# Reading a nanobody's grip on succinate dehydrogenase assembly factor 2

The target is succinate dehydrogenase assembly factor 2 from *Teredinibacter turnerae*.

Target sequence: MDINRLRWASRRGMLELDLVLLPFLENHFHSLNAEDQRFFETLLECEDQDLFNWFLRKNLPDDENLRRIVTIILSHTGLQDGR

Starting nanobody, numbered straight along the chain: QVQLVESGGGSVQPGGSLRLSCVVSGYTSNIKKTGWFRQVPGKGLEWVSGIITRDGTTYYADSVKGRFTISQDNAKNTVYLQMNSLKPEDTAMYYCAAMIRVPYSGRYKEYWGKGTQVTVSS

Modelled complex:
Amino acid sequence: MDINRLRWASRRGMLELDLVLLPFLENHFHSLNAEDQRFFETLLECEDQDLFNWFLRKNLPDDENLRRIVTIILSHTGLQDGR
Amino acid sequence: QVQLVESGGGSVQPGGSLRLSCVVSGYTSNIKKTGWFRQVPGKGLEWVSGIITRDGTTYYADSVKGRFTISQDNAKNTVYLQMNSLKPEDTAMYYCAAMIRVPYSGRYKEYWGKGTQVTVSS
């Protein structure tokens, strides 16, 4: 997928999600292998409520592929589980 | 079936104006956001502008800030791009795209129009 389309899809308009997704896209997406890049694209199809639960509430997805990419993103965000 | 249709393209002299429209039809109650992209032959796709449907927040590429304005009329499921002070480098095929939640899937999909040509000739 084109980076400009990815950037558009990554911008959710919700501060908590934009602070996770946009820095990851700009700084780490290109370092992913093709399979994990595809998982990131699939993740962007998910609802904001699901993304919020996965990134901010430590409720990892049941789906194996989504769980993998969520875990990778969390390892790079610098956000701490310190609600 | 979701369909996006652009209109309003055409030829204009530098400094002129055009207004593009993007009409979304089908299951449209769950449009998350709409964006405009453009493509010059031989070049990659360029994002131009976007709007978030629920709150109307707008975003612009630096190359069009101050000249282009995106707006929406949610009663008509239509998004507009007002293009002022047009330059030859704005010549491109303009596409609208929308992220729309598919019923019963819980997932958003990108839907794309077929484009409308804008030509700015000196």

Every structure and every outcome below is computed, not measured: they are what a structure prediction model expects, and real binding may differ.

## CDR3, CDR2 and CDR1 around W8 and R11

Would A98V together with M99N be a step backward for this binder? Yes, predicted binding worsens, so the starting design remains the current lead. Both residues sit in CDR3. In the lead, the binder's M99 lies against W8 and A9 of the target, while A98 only grazes W8. V98 does no more than that, and N99 loses most of the M99 contact. A short polar side chain is probably a poor replacement for a long nonpolar one beside tryptophan, though the two mutations are not separated here.

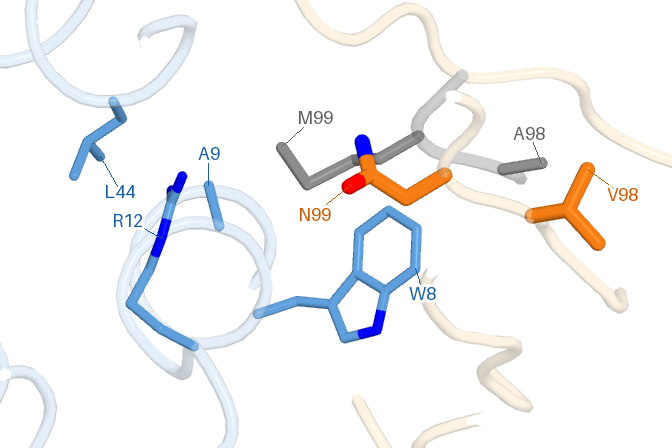
M99N and A98V beside target residues W8, A9, R12 and L44; old side chains are gray, new ones orange and the target's residues blue. Only one of the repeated predictions is pictured each time, with dashes for its possible hydrogen bonds; the text goes by what most predictions agree on, which may be fewer bonds.

Is binding to the target preserved with Y59W and Y108G? No, it's predicted to be sharply reduced, and the lead stays as it was. In the lead, Y59 in CDR2 rests on the target's R11. Y108 in CDR3 pairs backbone to backbone with E45 and also lies against E47. With both residues changed, the model no longer settles on a reliable way to dock, so there are no new contacts to interpret. G108 has no side chain to offer E47, which may contribute, but the pair can't be untangled.

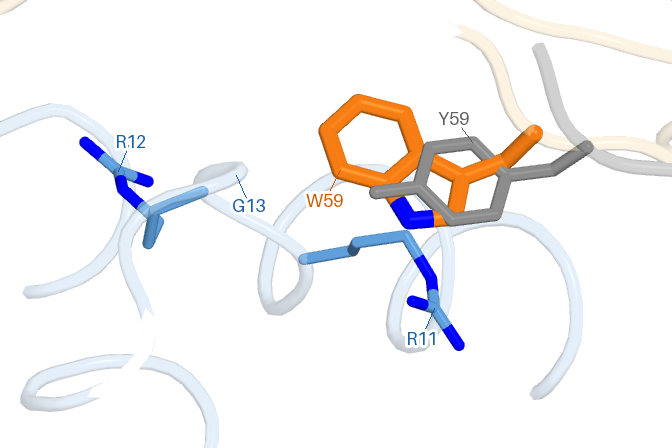
Y59W near target residues R11, R12 and G13.

Is the pair K32E and K33Y harmful or helpful to the complex with the target? Harmful, and by a wide margin in the prediction; the lead is unchanged. These are neighbors in CDR1. In the lead, K32 forms a salt bridge with the target's D48, although it also sits near the like-charged R12. K33 reaches the backbone of W8 and R11 with hydrogen bonds and lies against the W8 side chain. The variant has no dependable docked pose. A plausible reason is charge: E32 would repel D48 where lysine attracts it, and Y33 gives up lysine's positive charge.

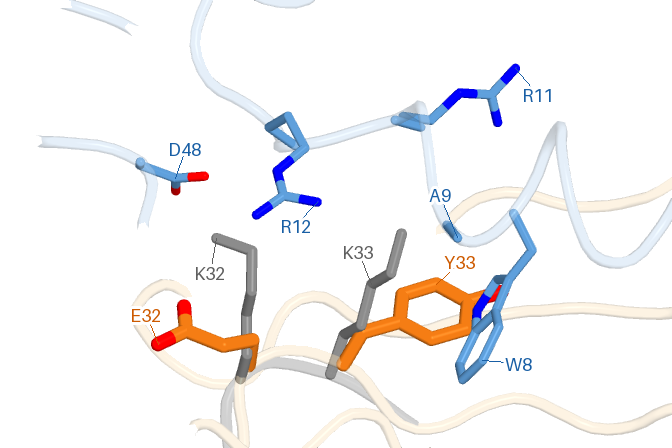
K33Y and K32E, with the variant laid onto the earlier design's pose, near target residues W8, A9, R11, R12 and D48.

## CDR2 and CDR3 across the target's loops

Would I52R be a step backward for this binder? Yes, the model expects weaker binding, and the lead holds. I52 is a CDR2 residue that brushes the target's R12 and G13. R52 gains something visible, a hydrogen bond to the backbone of G13, yet the design still loses ground. Perhaps the added positive charge is unwelcome so close to R12, and the new bond doesn't make up for it.

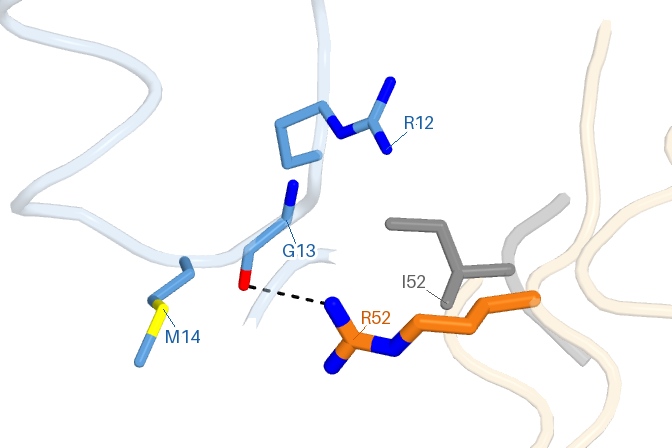
I52R near target residues R12, G13 and M14.

Is binding to the target preserved in the A97R, R101A variant? No, it's predicted to be reduced, so the lead carries on unchanged. Both positions are in CDR3. In the lead, the small A97 sits against W8, and R101 makes a salt bridge with the target's E47. R97 finds a salt bridge of its own with E45, but A101 has no lasting contact. The binder also shifts, and its framework residues F37 and L45 lose their contacts with R5, along with L45's backbone hydrogen bond to N4. One charge pair has been exchanged for another, and the lost framework contacts may tip the balance.

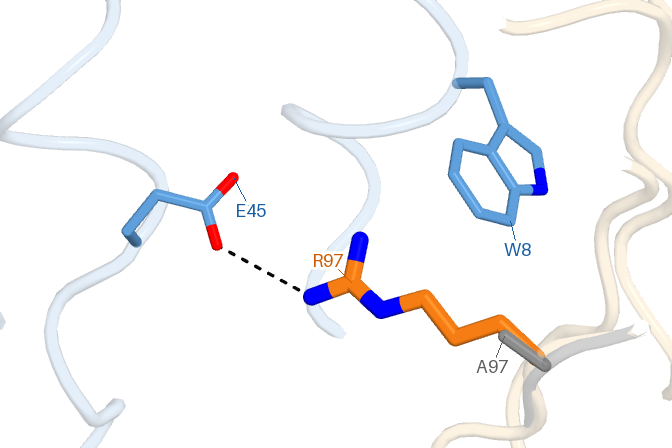
A97R near target residues W8 and E45, with the old binder laid onto the new pose.

Is Y59L harmful or helpful to the complex with the target? Harmful, with a large predicted loss, and the lead keeps its tyrosine. This design changes Y59 alone. L59 still lies against the target's R11, so contact by itself is not what separates the two. Leucine is nonpolar and has neither tyrosine's aromatic ring nor its hydroxyl, and one or both probably matter beside a charged arginine.

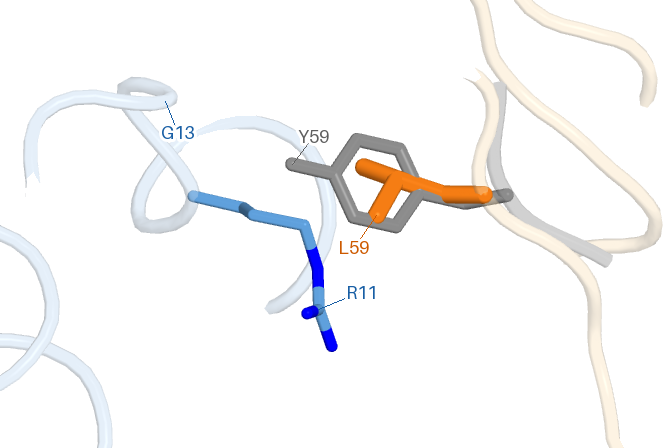
Y59L near target residues R11 and G13.

Would Y59G with G106F be a step backward for this binder? Yes, a big one by the model's estimate, and the lead does not move. G59 lets go of R11 altogether. In CDR3, F106 touches the target's E45 and E47 as lightly as G106 did, so the large aromatic side chain finds no real partner. F37 also loses its contact with R5. The missing tyrosine is a likely contributor, but F106 came with it and can't be cleared.

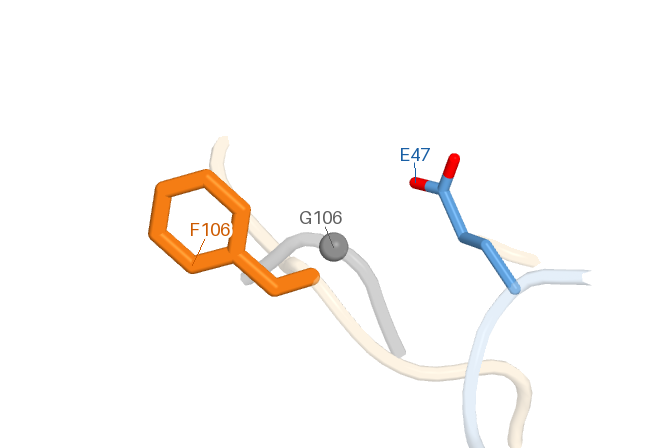
G106F near target residue E47.

## CDR1 beside W8, and the middle of CDR3

Is binding to the target preserved in the T34G, Y108L variant? Preserved and improved, according to the prediction, so this design becomes the current lead. T34 in CDR1 merely grazed the target's W8; G34 makes a hydrogen bond to W8 from its own backbone. L108 keeps the backbone pairing with E45 and now rests on E45 instead of E47. Elsewhere, K32 gives up its salt bridge with D48, but R54 in CDR2 takes one up and also bonds to the backbone of G13. Glycine's small size and flexibility may help CDR1 settle against W8, though the share owed to each mutation is unknown.

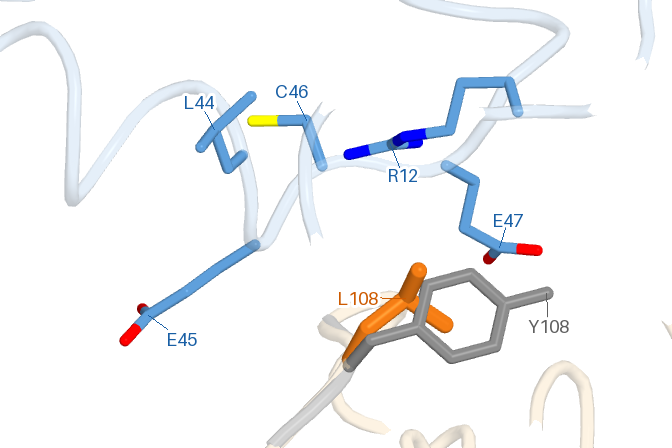
Y108L near target residues R12, L44, E45, C46 and E47.

Is the pair G50V and G106R harmful or helpful to the complex with the target? Harmful, and strongly so in the model's view; the lead stays with both glycines. The contacts would suggest otherwise. V50, in CDR2, lies against W8, where G50 only skimmed it, and R106 in CDR3 forms a salt bridge with the target's own D50. Against that, G34 loses its backbone hydrogen bond to W8. That loss seems small beside the gains, so the contacts don't really explain the size of the drop.

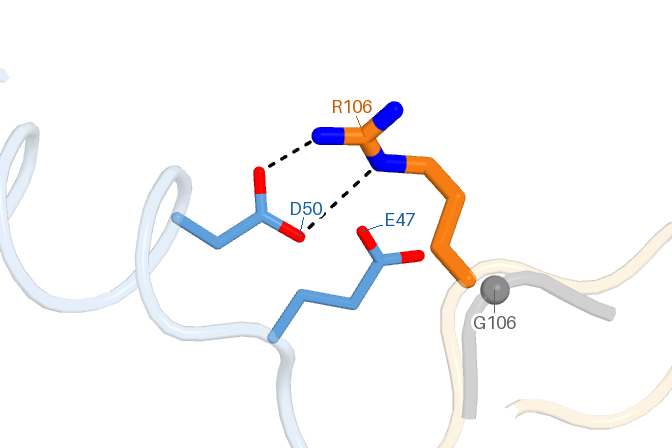
G106R near target residues E47 and D50.

Would G34L with G35E be a step backward for this binder? Yes, a large predicted loss, and the lead is kept. These adjoining CDR1 glycines both sit by the target's W8. L34 loses the backbone hydrogen bond that G34 makes, while E35 gains a hydrogen bond to W8 and lies against it. The whole binder, however, docks differently. Two bulkier side chains probably don't fit where two glycines did.

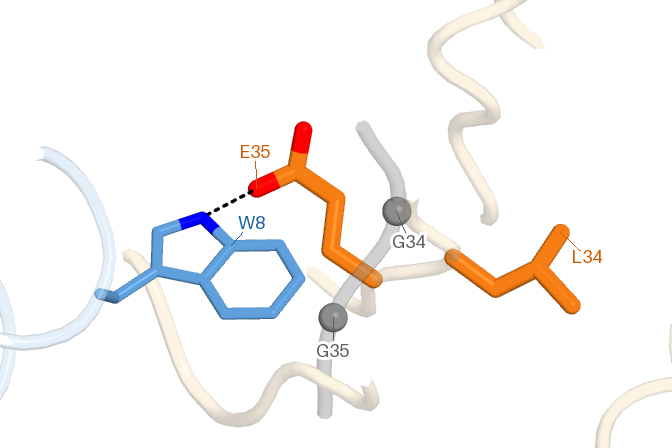
G35E and G34L near target residue W8.

Is binding to the target preserved with G35Y and Y59L? No, it's predicted to fall steeply, and the lead is unaltered. The model offers no trustworthy placement, so the new contacts can't be read. Y59L was already very costly by itself in the starting design, which could account for much of this. Tyrosine's bulk at position 35 may add to the problem, but this design can't show it.

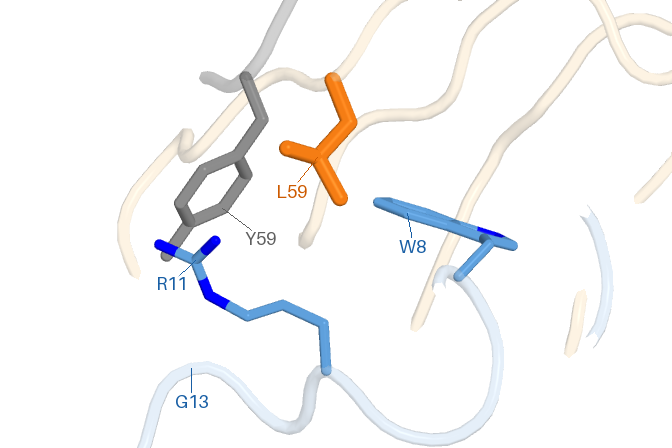
Y59L near target residues W8, R11 and G13.

Is G34N plus G35R harmful or helpful to the complex with the target? Harmful, with another large predicted loss; both glycines remain in the lead. Again no reliable pose emerges, so whether G34's backbone hydrogen bond to W8 survives can't be judged. Size is the simplest suspect, since both replacements are much larger than glycine.

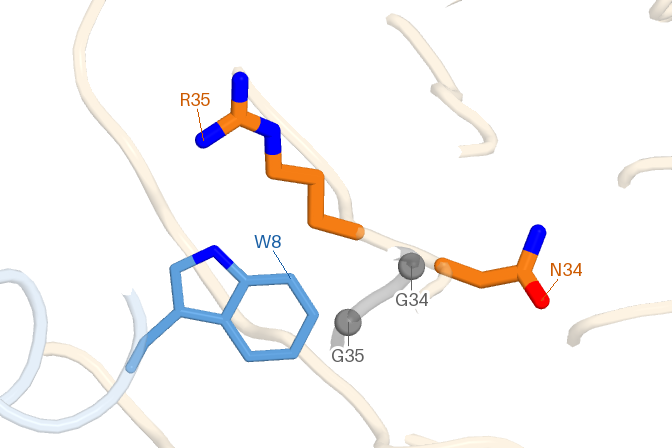
G34N and G35R near target residue W8.

## CDR3 between R5, W8 and E45

Would M99R be a step backward for this binder? No, a step forward in the prediction, and R99 joins the current lead. It is the only mutation here, so the gain belongs to it. R99 still lies against the target's W8 and A9, as M99 did, and its side chain adds a hydrogen bond to the backbone of L44. It does sit near the like-charged R5 and R12, but its length and polar end apparently repay that cost.

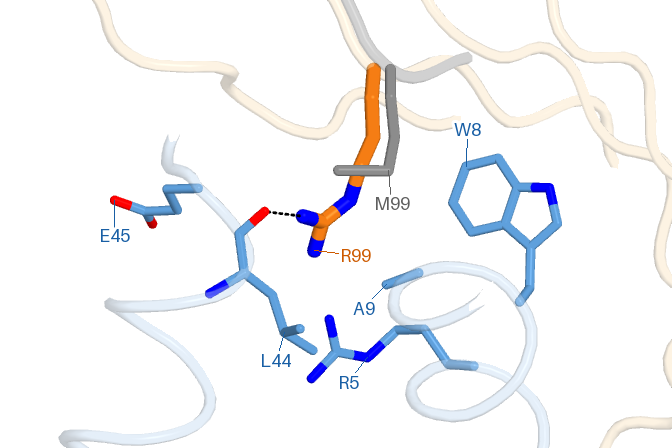
M99R near target residues R5, W8, A9, L44 and E45.

Is binding to the target preserved in the G50S, E110D variant? Yes, essentially preserved in the model, but with no clear gain the lead is not replaced. In the lead, E110 in CDR3 forms a salt bridge with the target's R5 and lies against R5 and W8. The shorter D110 gives that up for a hydrogen bond to W8. S50 now rests on W8, I52 on G13, and L108 on C46 and E47. G34's backbone bond to W8 disappears, as do F37's contact with R5 and W47's with W8. Gains and losses seem roughly to cancel.

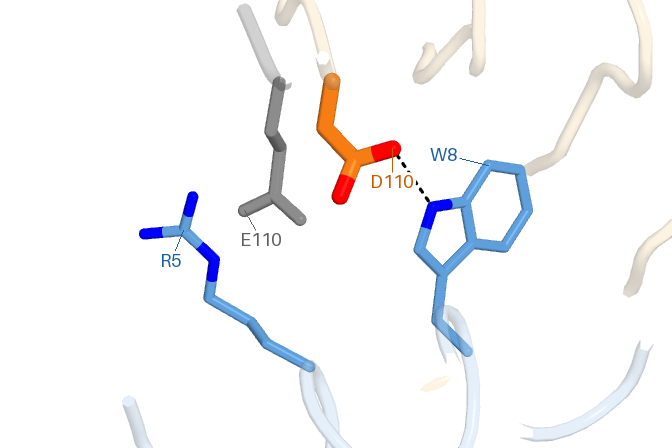
E110D near target residues R5 and W8.

Is the pair Y104E and E110D harmful or helpful to the complex with the target? Helpful, the model predicts, and this design becomes the current lead. D110 makes the same exchange as before, a salt bridge with R5 for a hydrogen bond to W8, and most of the surrounding changes recur too. The new partner is Y104E, also in CDR3, yet neither Y104 nor E104 has a steady contact with the target. The contacts therefore don't show where the improvement comes from.

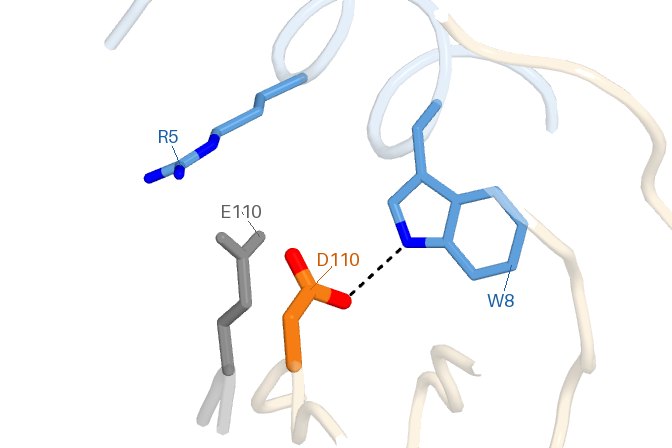
E110D near target residues R5 and W8.

Would L108V with D110T be a step backward for this binder? Yes, a severe one in the prediction, and the lead stands. L108 had paired with E45 through the backbone and rested on E45 and C46; V108 only skims D48. T110 loses the hydrogen bond to W8 and finds no lasting contact. W47 recovers its contact with W8, which is little compensation. Valine is shorter than leucine and threonine lacks aspartate's charge, so either change might hurt.

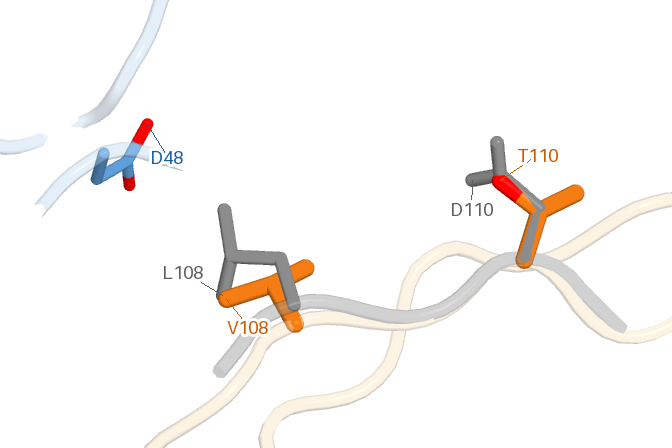
L108V and D110T near target residue D48, with the old binder laid onto the new pose.

Is binding to the target preserved in the G34D, Y59L variant? No, it's expected to be much reduced, so the lead is left as it is. D34 grazes W8 just as G34 does in this lead, and L59 still rests on R11. D110 loses its hydrogen bond to W8, while W47 regains contact there. The Y59L result in the starting design makes the missing tyrosine a strong suspect, but D34 may share the blame.

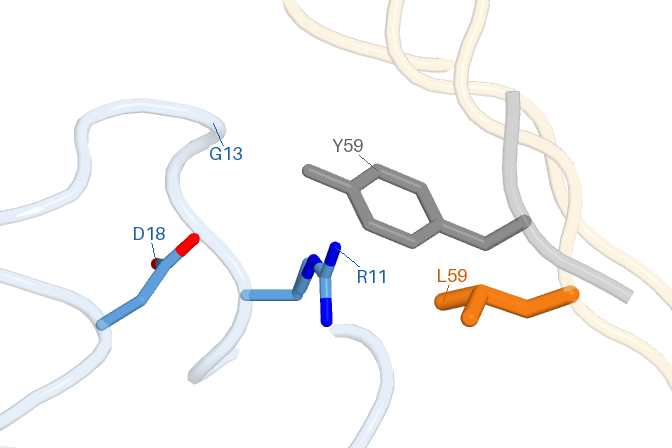
Y59L near target residues R11, G13 and D18.

## The assembled interface

The best design overall is the lead set by Y104E and E110D. It carries T34G, M99R, Y104E, Y108L and E110D, and is predicted to bind far better than the start.

Final nanobody: QVQLVESGGGSVQPGGSLRLSCVVSGYTSNIKKGGWFRQVPGKGLEWVSGIITRDGTTYYADSVKGRFTISQDNAKNTVYLQMNSLKPEDTAMYYCAARIRVPESGRLKDYWGKGTQVTVSS

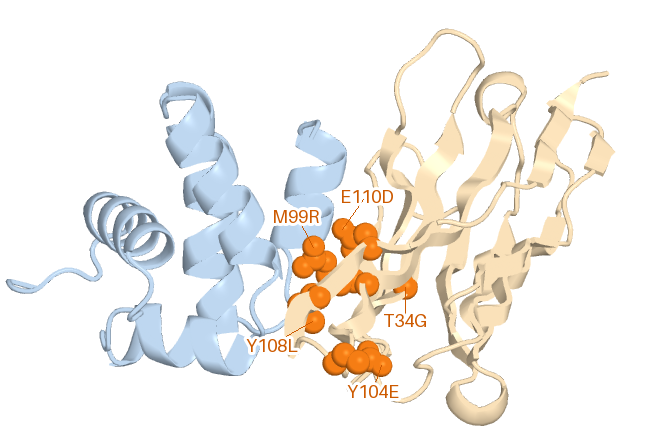
The whole final complex, with the target pale blue, the binder pale orange and the side chains that differ from the start shown as orange spheres.

## What this target wants from a binder

The predictions favor a binder that surrounds the target's W8 and reaches out to R11, G13 and the acidic stretch from E45 to D48.

In CDR1, they favor keeping K33, whose side chain bonds to the backbone of W8 and R11, though it was only tested together with K32. Positions 34 and 35 appear to want glycine: every larger replacement there came with a heavy loss, but always alongside another mutation.

In CDR2, Y59 is the clearest requirement. Leucine fails there even as a lone change, despite still touching R11. Position 52 suits a nonpolar isoleucine better than arginine, while R54 serves D48 and G13 in the final design. At position 50, serine looks tolerable; valine appeared only in a poor pair.

In CDR3, position 99 favors a long side chain that lies along the target's helix and can also bond, as arginine does. Leucine at 108 and an acidic residue at 110 belong to the best designs, although neither was tested alone. R101 pairs with E47 and seems worth keeping, as does the small A97 against W8.

The things to avoid are bulk at the CDR1 glycines, loss of the tyrosine at 59, and trust in a new contact for its own sake. Several designs gained a hydrogen bond or salt bridge and were still predicted to bind worse.